Researcher: The starting design is a 91-residue minibinder against a GAF domain-containing protein from Comamonadaceae.

Target: MSAIEPASFEALDHALRRFPGHRLFTVLAIDPGLAASRRLYTSDSVAYPCGGTKPLHHDNDFFREVVQGGRARICVDQEACRRAFPDHALIDALGCRSAINVPIRHDGCTLGSLNLLHEEHWYQPDMVPALMRFAEQAAPLLLSLRYVEMPA

Starting design: SREDREYVSRARAFAEKAERFVREALPNAPPYYARLMRFLAKSVYERLERILARTEDEEIARQARDILARLARVIEELDRWLEEDRRRRAR

Predicted structure:
């Protein structure tokens, strides 16, 4: 008889497709050793693969709001996405013109983020409480060290 | 168990990375990253303590004890650095 498996990023992906919906879903981890973020999961590994790190600059809105502040950030439209994402052209090509970054919080620290992208004006502030609950489910996955072994 | 063995292996890799952070990055690190590293180190430390308390595998116990000692040193250094940083910023 199989043991009950823990929650996974794939399970979160499937749940998040039902509510609130997404065209692209990713999970980022904050890597303090590299002062960077790493993409640990993507719902579209062909168009938007995992791997690599992006320097996480402290004067960046994502760093201030999501990482330090522990608050969700919503990019309501294409213009907001252009300001927020260096790769906005690729994101736009995927049909993504709005986004929400939801901090994965544990004991006062932001371990990473759930990131959902969809068509313009898809994400609304009233979705945040439910999405924060989904993000809580991801914290144990980040703490499991399954993804710590990746090269610097 | 198999899960414990896998965790101990990953915890050893984490400890190596945390030691490198303290040695090489910490002098110039944004305080947030030092706090996050301390949090992660404490989380791994606590999980290893639970594994050590319950394991019947002598090799797992030996490795867990070694990693716990390494993480204790990392946490002490991070605590010291963060206290000094707090004092600087309070001025």
């Amino acid at each position: 008889m199989s043991a009950i498996e823990p929650a996974s990023f794939e399970a979160l992906d499937h749940a998040l497709r039902r509510f609130p919906g997404h065209r692209l879903f990713t999970v980022l981890a904050i890597d303090p050793g590299l002062a960077a973020s790493r993409r640990l999961y993507t719902s579209d590994s062909v168009a938007y693969p995992c791997g690599g790190t992006k320097p996480l600059h402290h004067d960046n809105d994502f760093f201030r709001e999501v990482v330090q502040g522990g608050r969700a950030r919503i990019c309501v439209d294409q213009e907001a996405c252009r300001r927020a994402f260096p790769d906005h052209a690729l994101i736009d090509a995927l049909g993504c013109r709005s986004a929400i970054n939801v901090p994965i919080r544990h004991d006062g620290c932001t371990l990473g983020s759930l990131n959902l992208l969809h068509e313009e004006h898809w994400y609304q502030p009233d979705m945040v409480p439910a999405l924060m609950r989904f993000a809580e489910q991801a914290a144990p996955l980040l703490l499991s060290l399954r993804y710590v072994e990746m090269p610097a | 168990s198999r899960e414990d063995r896998e965790y101990v292996s990953r915890a050893r890799a984490f400890a190596e990375k945390a030691e490198r952070f303290v040695r090489e990055a910490l002098p110039n690190a944004p305080p947030y990253y030092a706090r996050l590293m301390r949090f992660l180190a404490k989380s791994v430390y606590e999980r290893l303590e639970r594994i050590l308390a319950r394991t019947e595998d002598e090799e797992i116990a030996r490795q867990a004890r070694d990693i716990l000692a390494r993480l204790a040193r990392v946490i002490e250094e991070l605590d010291r650095w963060l206290e000094e940083d707090r004092r600087r910023r309070a001025r």

How does it sit?

Modeller: The structures are computed, so every effect on binding is a prediction rather than a measurement. On the binder's second helix, Tyr33, Leu36, Met37 and Leu40 gather around target Pro32. Binder Tyr32 meets target Phe63 and Val67, while Phe39 lies against the target's His106 region. From the first helix, Tyr7, Arg10 and Phe14 contact target Leu145.

Researcher: What does glycine in place of Leu36 do?

Modeller: Predicted affinity is far lower. Leucine rests against target Ile30 and Pro32, whereas this design has no reliable placement. Glycine probably leaves a hydrophobic gap and may loosen the helix.

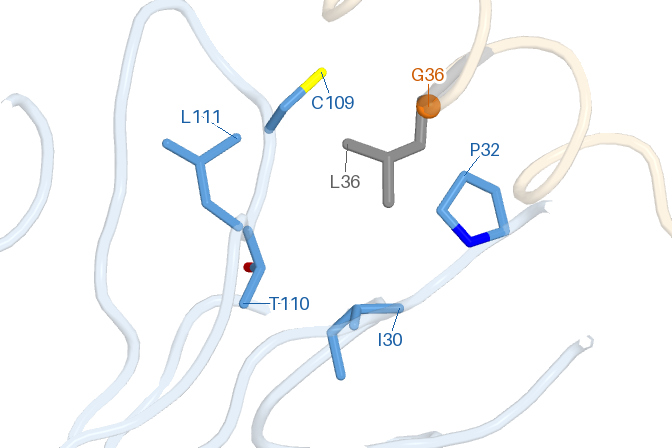
Glycine in place of Leu36, overlaid on the earlier pose near target Ile30 and Pro32, with the old side chain gray, the new residue orange and the target blue. The close-ups each come from a single predicted structure, whose polar contacts are dashed; the discussion ignores those that don't recur across predictions.

Researcher: And valine in place of Met37?

Modeller: It underperforms in silico. Methionine touches target Pro32, but with valine the binding arrangement is uncertain. A short, branched side chain may lack the reach.

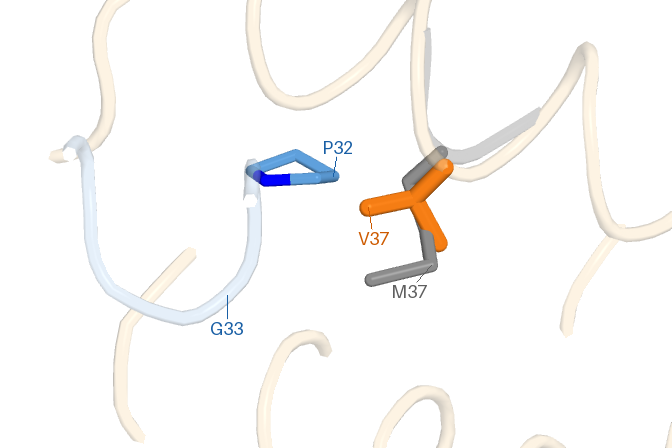
Valine in place of Met37, overlaid on the earlier pose near target Pro32 and Gly33.

Researcher: Lysine in place of Arg10?

Modeller: Predicted binding is essentially unchanged. Lysine still touches target Leu145 but loses the salt bridge to Glu149, suggesting that bridge contributes little. The start remains the working design.

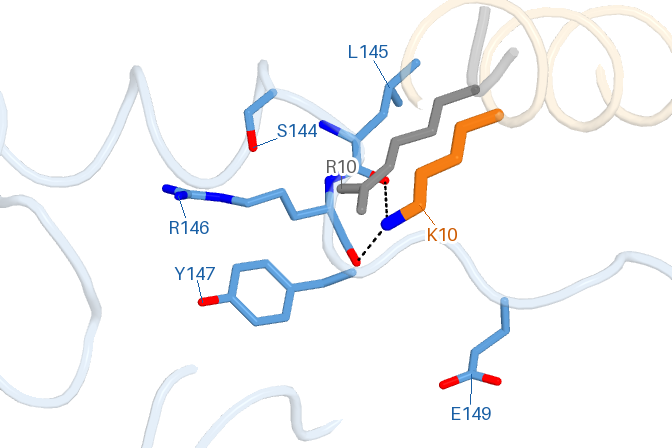
Lysine in place of Arg10, beside target Leu145, Arg146 and Glu149.

Researcher: How about isoleucine in place of Tyr32?

Modeller: The change is predicted to be neutral. Isoleucine keeps contact with target Phe63, giving up Val67 and a hydrogen bond to the Thr110 backbone. Those interactions seem dispensable in this design.

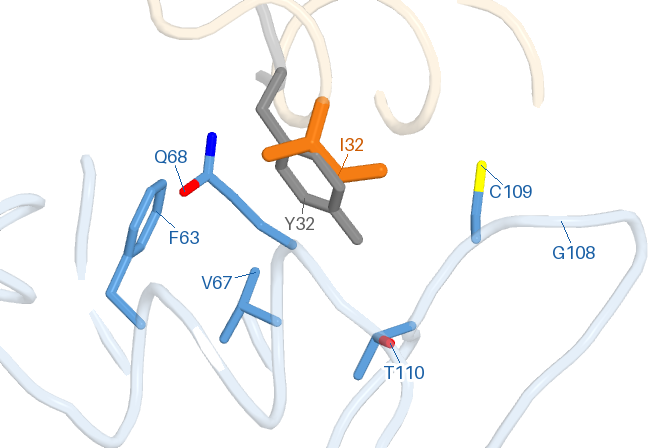
Isoleucine in place of Tyr32, with target Phe63, Val67 and Thr110.

Researcher: Glutamate in place of Tyr33?

Modeller: That comes out far behind in the prediction. Tyrosine lies against target Pro32, Ala35 and Phe63 and hydrogen-bonds to the Leu56 backbone. Glutamate yields no dependable pose, plausibly because a carboxylate is costly to bury against nonpolar residues.

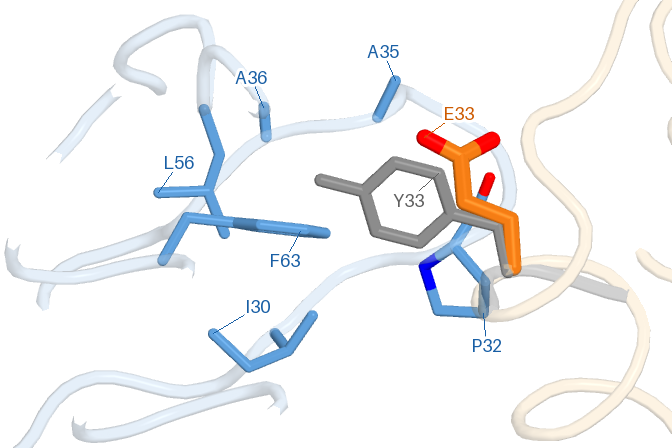
Glutamate in place of Tyr33, overlaid on the earlier pose near target Pro32, Ala35 and Phe63.

Researcher: What about phenylalanine in place of Leu36?

Modeller: Predicted binding is reduced. Leucine's fit against target Ile30 and Pro32 gives way to an uncertain placement, so hydrophobicity alone appears insufficient here.

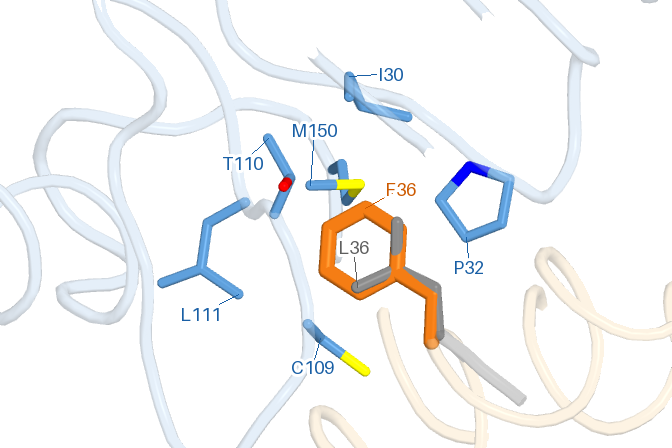
Phenylalanine in place of Leu36, near target Ile30, Pro32 and Leu111.

Researcher: Arginine in place of Ser9?

Modeller: Predicted affinity is higher, and this becomes the working design. Neither residue at this first-helix position touches the target consistently, and binder Arg10 loses its salt bridge to target Glu149. The contacts do not explain the gain.

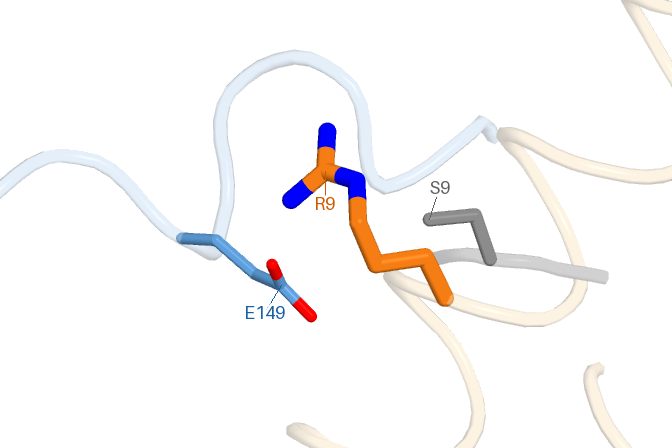
Arginine in place of Ser9, with target Glu149.

Researcher: On that design, what does arginine in place of Tyr33 do?

Modeller: It is predicted to be strongly deleterious. The ring covers target Ile30, Pro32, Ala35 and Phe63, while arginine leaves the binder without a convincing pose. This design seems to depend on that nonpolar cover.

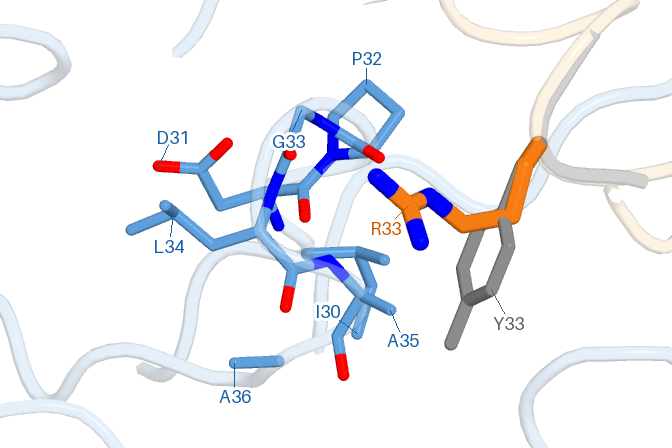
Arginine in place of Tyr33, overlaid on the earlier pose near target Ile30, Pro32 and Ala35.

Researcher: Phenylalanine in place of Tyr32?

Modeller: This design comes out behind in the prediction. The ring touches target Ile30, Val67 and Thr110, but the hydrogen bond to the Thr110 backbone disappears. Isoleucine loses that bond without penalty in the starting design, so the explanation is incomplete.

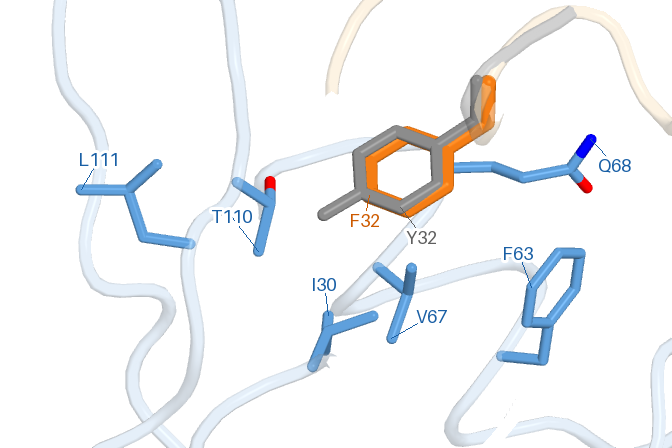
Phenylalanine in place of Tyr32, beside target Ile30, Val67 and Thr110.

Researcher: And methionine in place of Pro30?

Modeller: Predicted binding is greatly improved, and the change is carried forward. This binder loop proline has no steady partner, whereas methionine reaches target His58 and Phe63. Binder Tyr33 also gains a hydrogen bond to His58. Either the added contacts or a less constrained loop could be responsible.

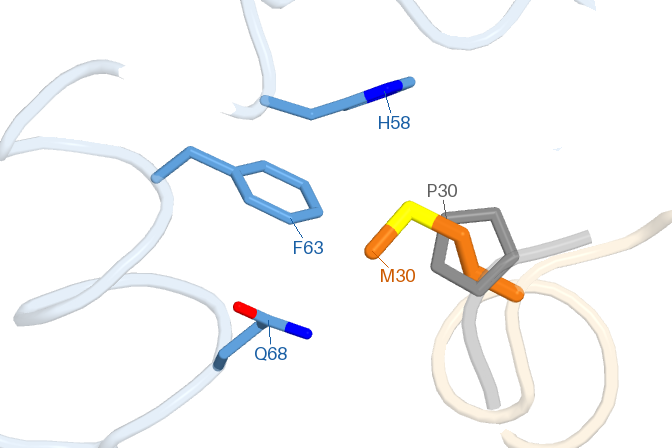
Methionine in place of Pro30, near target His58 and Phe63.

Researcher: Tyrosine in place of Leu36?

Modeller: It comes out about level in the prediction, so leucine stays. Tyrosine keeps target Ile30, Pro32 and Leu111, loses Cys109, and hydrogen-bonds to the Ile30 and Leu111 backbones. Those bonds may offset the ring's bulk, although the phenylalanine design also lacks Arg9 and Met30, which clouds that comparison.

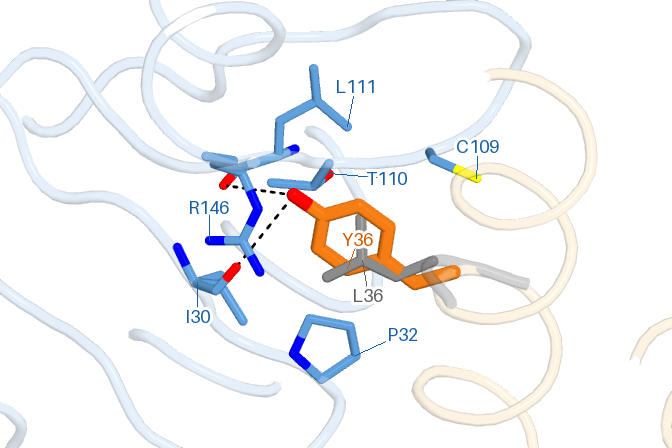
Tyrosine in place of Leu36, with target Ile30, Pro32 and Leu111.

Researcher: What does arginine in place of Tyr33 do in the current working design?

Modeller: Here it is predicted to be neutral, and tyrosine stays. Arginine trades most of the ring's contacts for hydrogen bonds to the backbones of target Pro32 and Gly33. Only binder Met30 distinguishes this from the earlier design with arginine here, so the altered loop apparently makes the ring less essential.

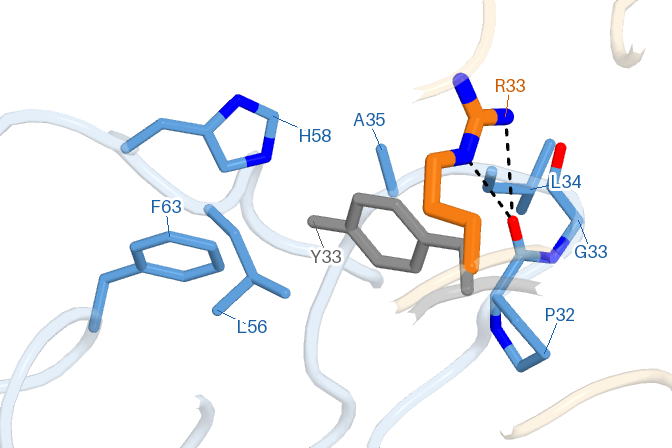
Arginine in place of Tyr33, beside target Pro32, Gly33 and Ala35.

Researcher: Valine in place of Phe39?

Modeller: It outperforms the working design in silico by a wide margin and replaces it. Both side chains touch target His106, Asp107 and Cys109, while binder Arg10 gains a hydrogen bond to the backbone of target Ser144. Perhaps the smaller residue lets the helices settle better.

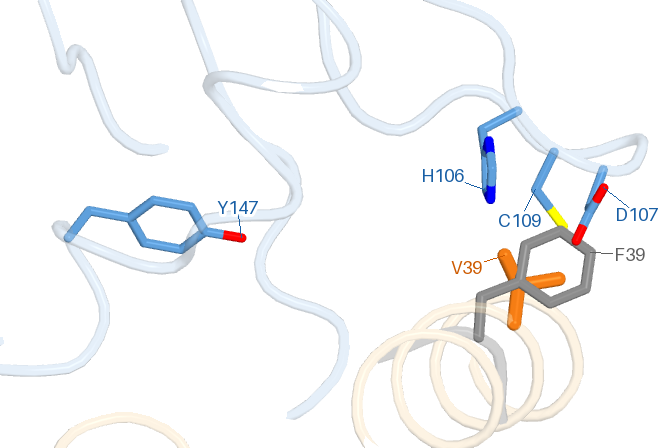
Valine in place of Phe39, near target His106, Asp107 and Cys109.

Researcher: How about tryptophan in place of Phe14?

Modeller: Predicted affinity is about the same. The larger ring keeps target Leu145 and adds Val148, with no evident benefit, so phenylalanine stays.

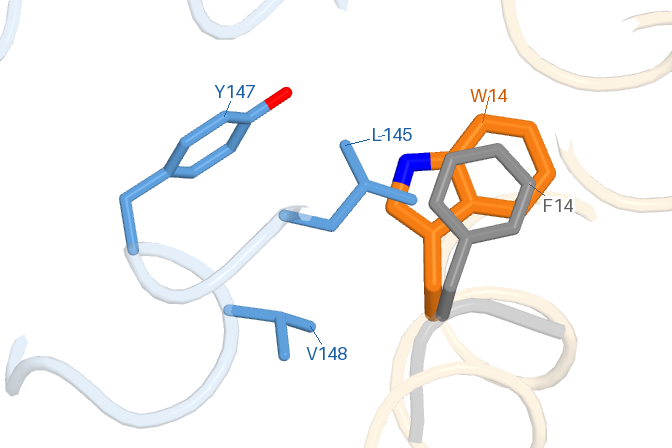
Tryptophan in place of Phe14, with target Leu145 and Val148.

Researcher: Serine in place of Met30?

Modeller: Predicted binding is essentially unchanged. Serine loses target His58 and only grazes Phe63, and binder Tyr33 loses its bond to His58. The earlier gain may therefore owe more to removing proline than to methionine's contacts, though Val39 is now present too. Methionine stays.

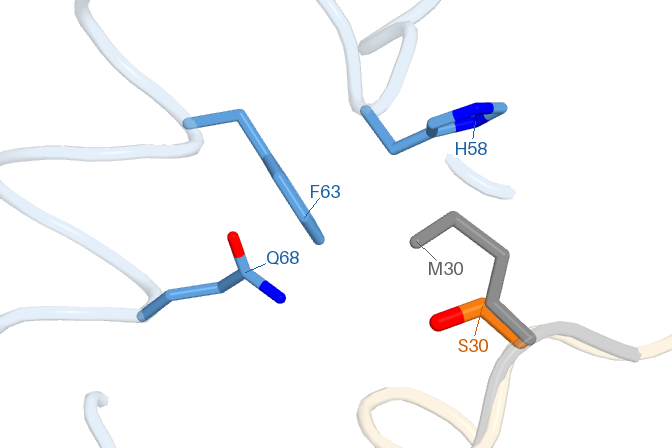
Serine in place of Met30, near target His58 and Phe63.

Researcher: Aspartate in place of Leu36?

Modeller: This design underperforms severely in silico. Leucine nestles among target Ile30, Pro32, Cys109 and Leu111, whereas aspartate gives no trustworthy placement. A short, charged group probably suits this nonpolar patch poorly.

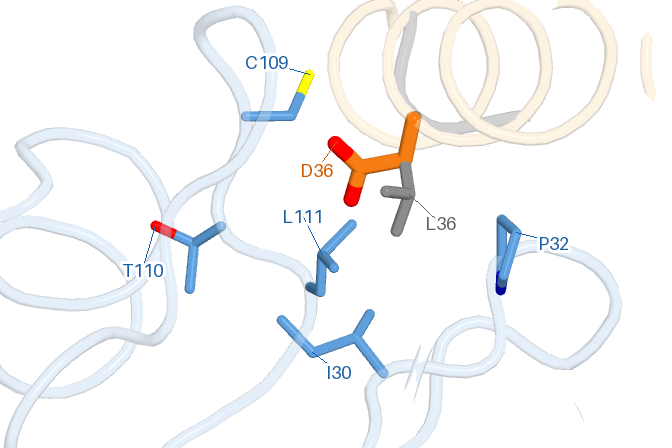
Aspartate in place of Leu36, overlaid on the earlier pose near target Ile30, Pro32 and Leu111.

Researcher: Phenylalanine in place of Tyr33?

Modeller: The prediction puts it about level, so tyrosine remains. The ring retains target Pro32, Ala35, Leu56 and Phe63 without the hydrogen bond to His58, suggesting the hydroxyl adds little.

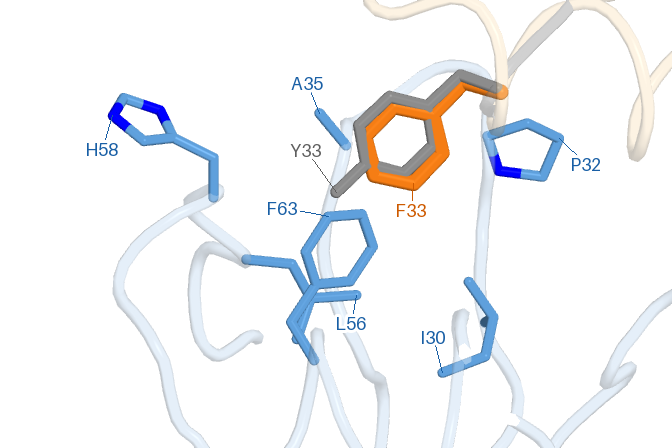
Phenylalanine in place of Tyr33, among target Pro32, Ala35, Leu56 and Phe63.

Researcher: And asparagine in place of Arg35?

Modeller: That is predicted to be neutral and is not kept. Either residue at this second-helix position merely brushes target Cys109, so little seems at stake.

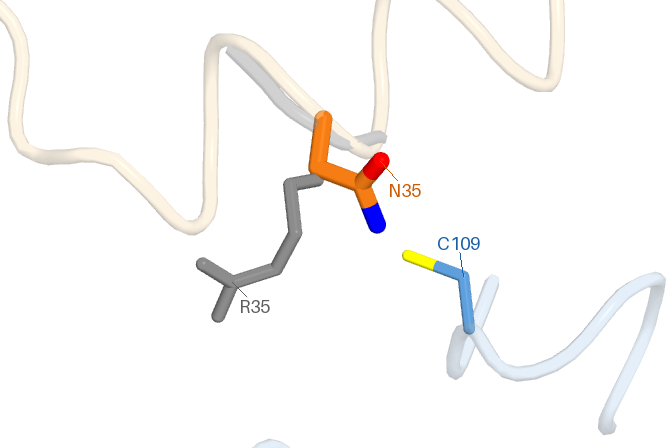
Asparagine in place of Arg35, beside target Cys109.

Researcher: Which design is best overall?

Modeller: The one with arginine in place of Ser9, methionine in place of Pro30 and valine in place of Phe39. Its predicted affinity is far higher than the start's, and its interface is modelled with confidence. In this complex, binder Arg9 forms a salt bridge with target Glu149.

Its sequence: SREDREYVRRARAFAEKAERFVREALPNAMPYYARLMRVLAKSVYERLERILARTEDEEIARQARDILARLARVIEELDRWLEEDRRRRAR

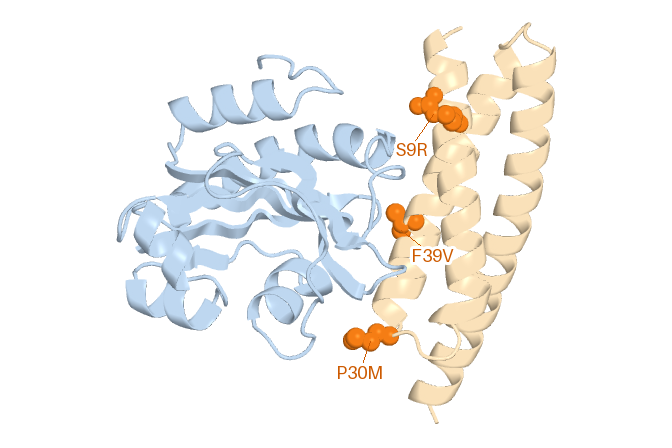
The final complex, with the target pale blue, the binder pale orange and the side chains that differ from the start as orange spheres.

Researcher: So what does this target want from a binder?

Modeller: The predictions favor nonpolar cover around target Pro32. At binder position 36, leucine suits it and tyrosine is tolerated in a later design; avoid glycine and aspartate, and probably phenylalanine. Position 33 is well served by tyrosine or phenylalanine. Charge there is very costly while binder Pro30 remains, though arginine is tolerated alongside Met30. Position 37 prefers methionine to valine.

Around that core, the predictions favor compact valine over phenylalanine at binder position 39, and methionine over proline at 30, with serine a comparable alternative. Position 32 accepts tyrosine or isoleucine, while phenylalanine falls behind. On the first helix, they favor arginine at 9 and accept either phenylalanine or tryptophan at 14, against target Leu145. Extra contacts alone do not ensure higher predicted affinity, and a change's effect can depend on its neighbours.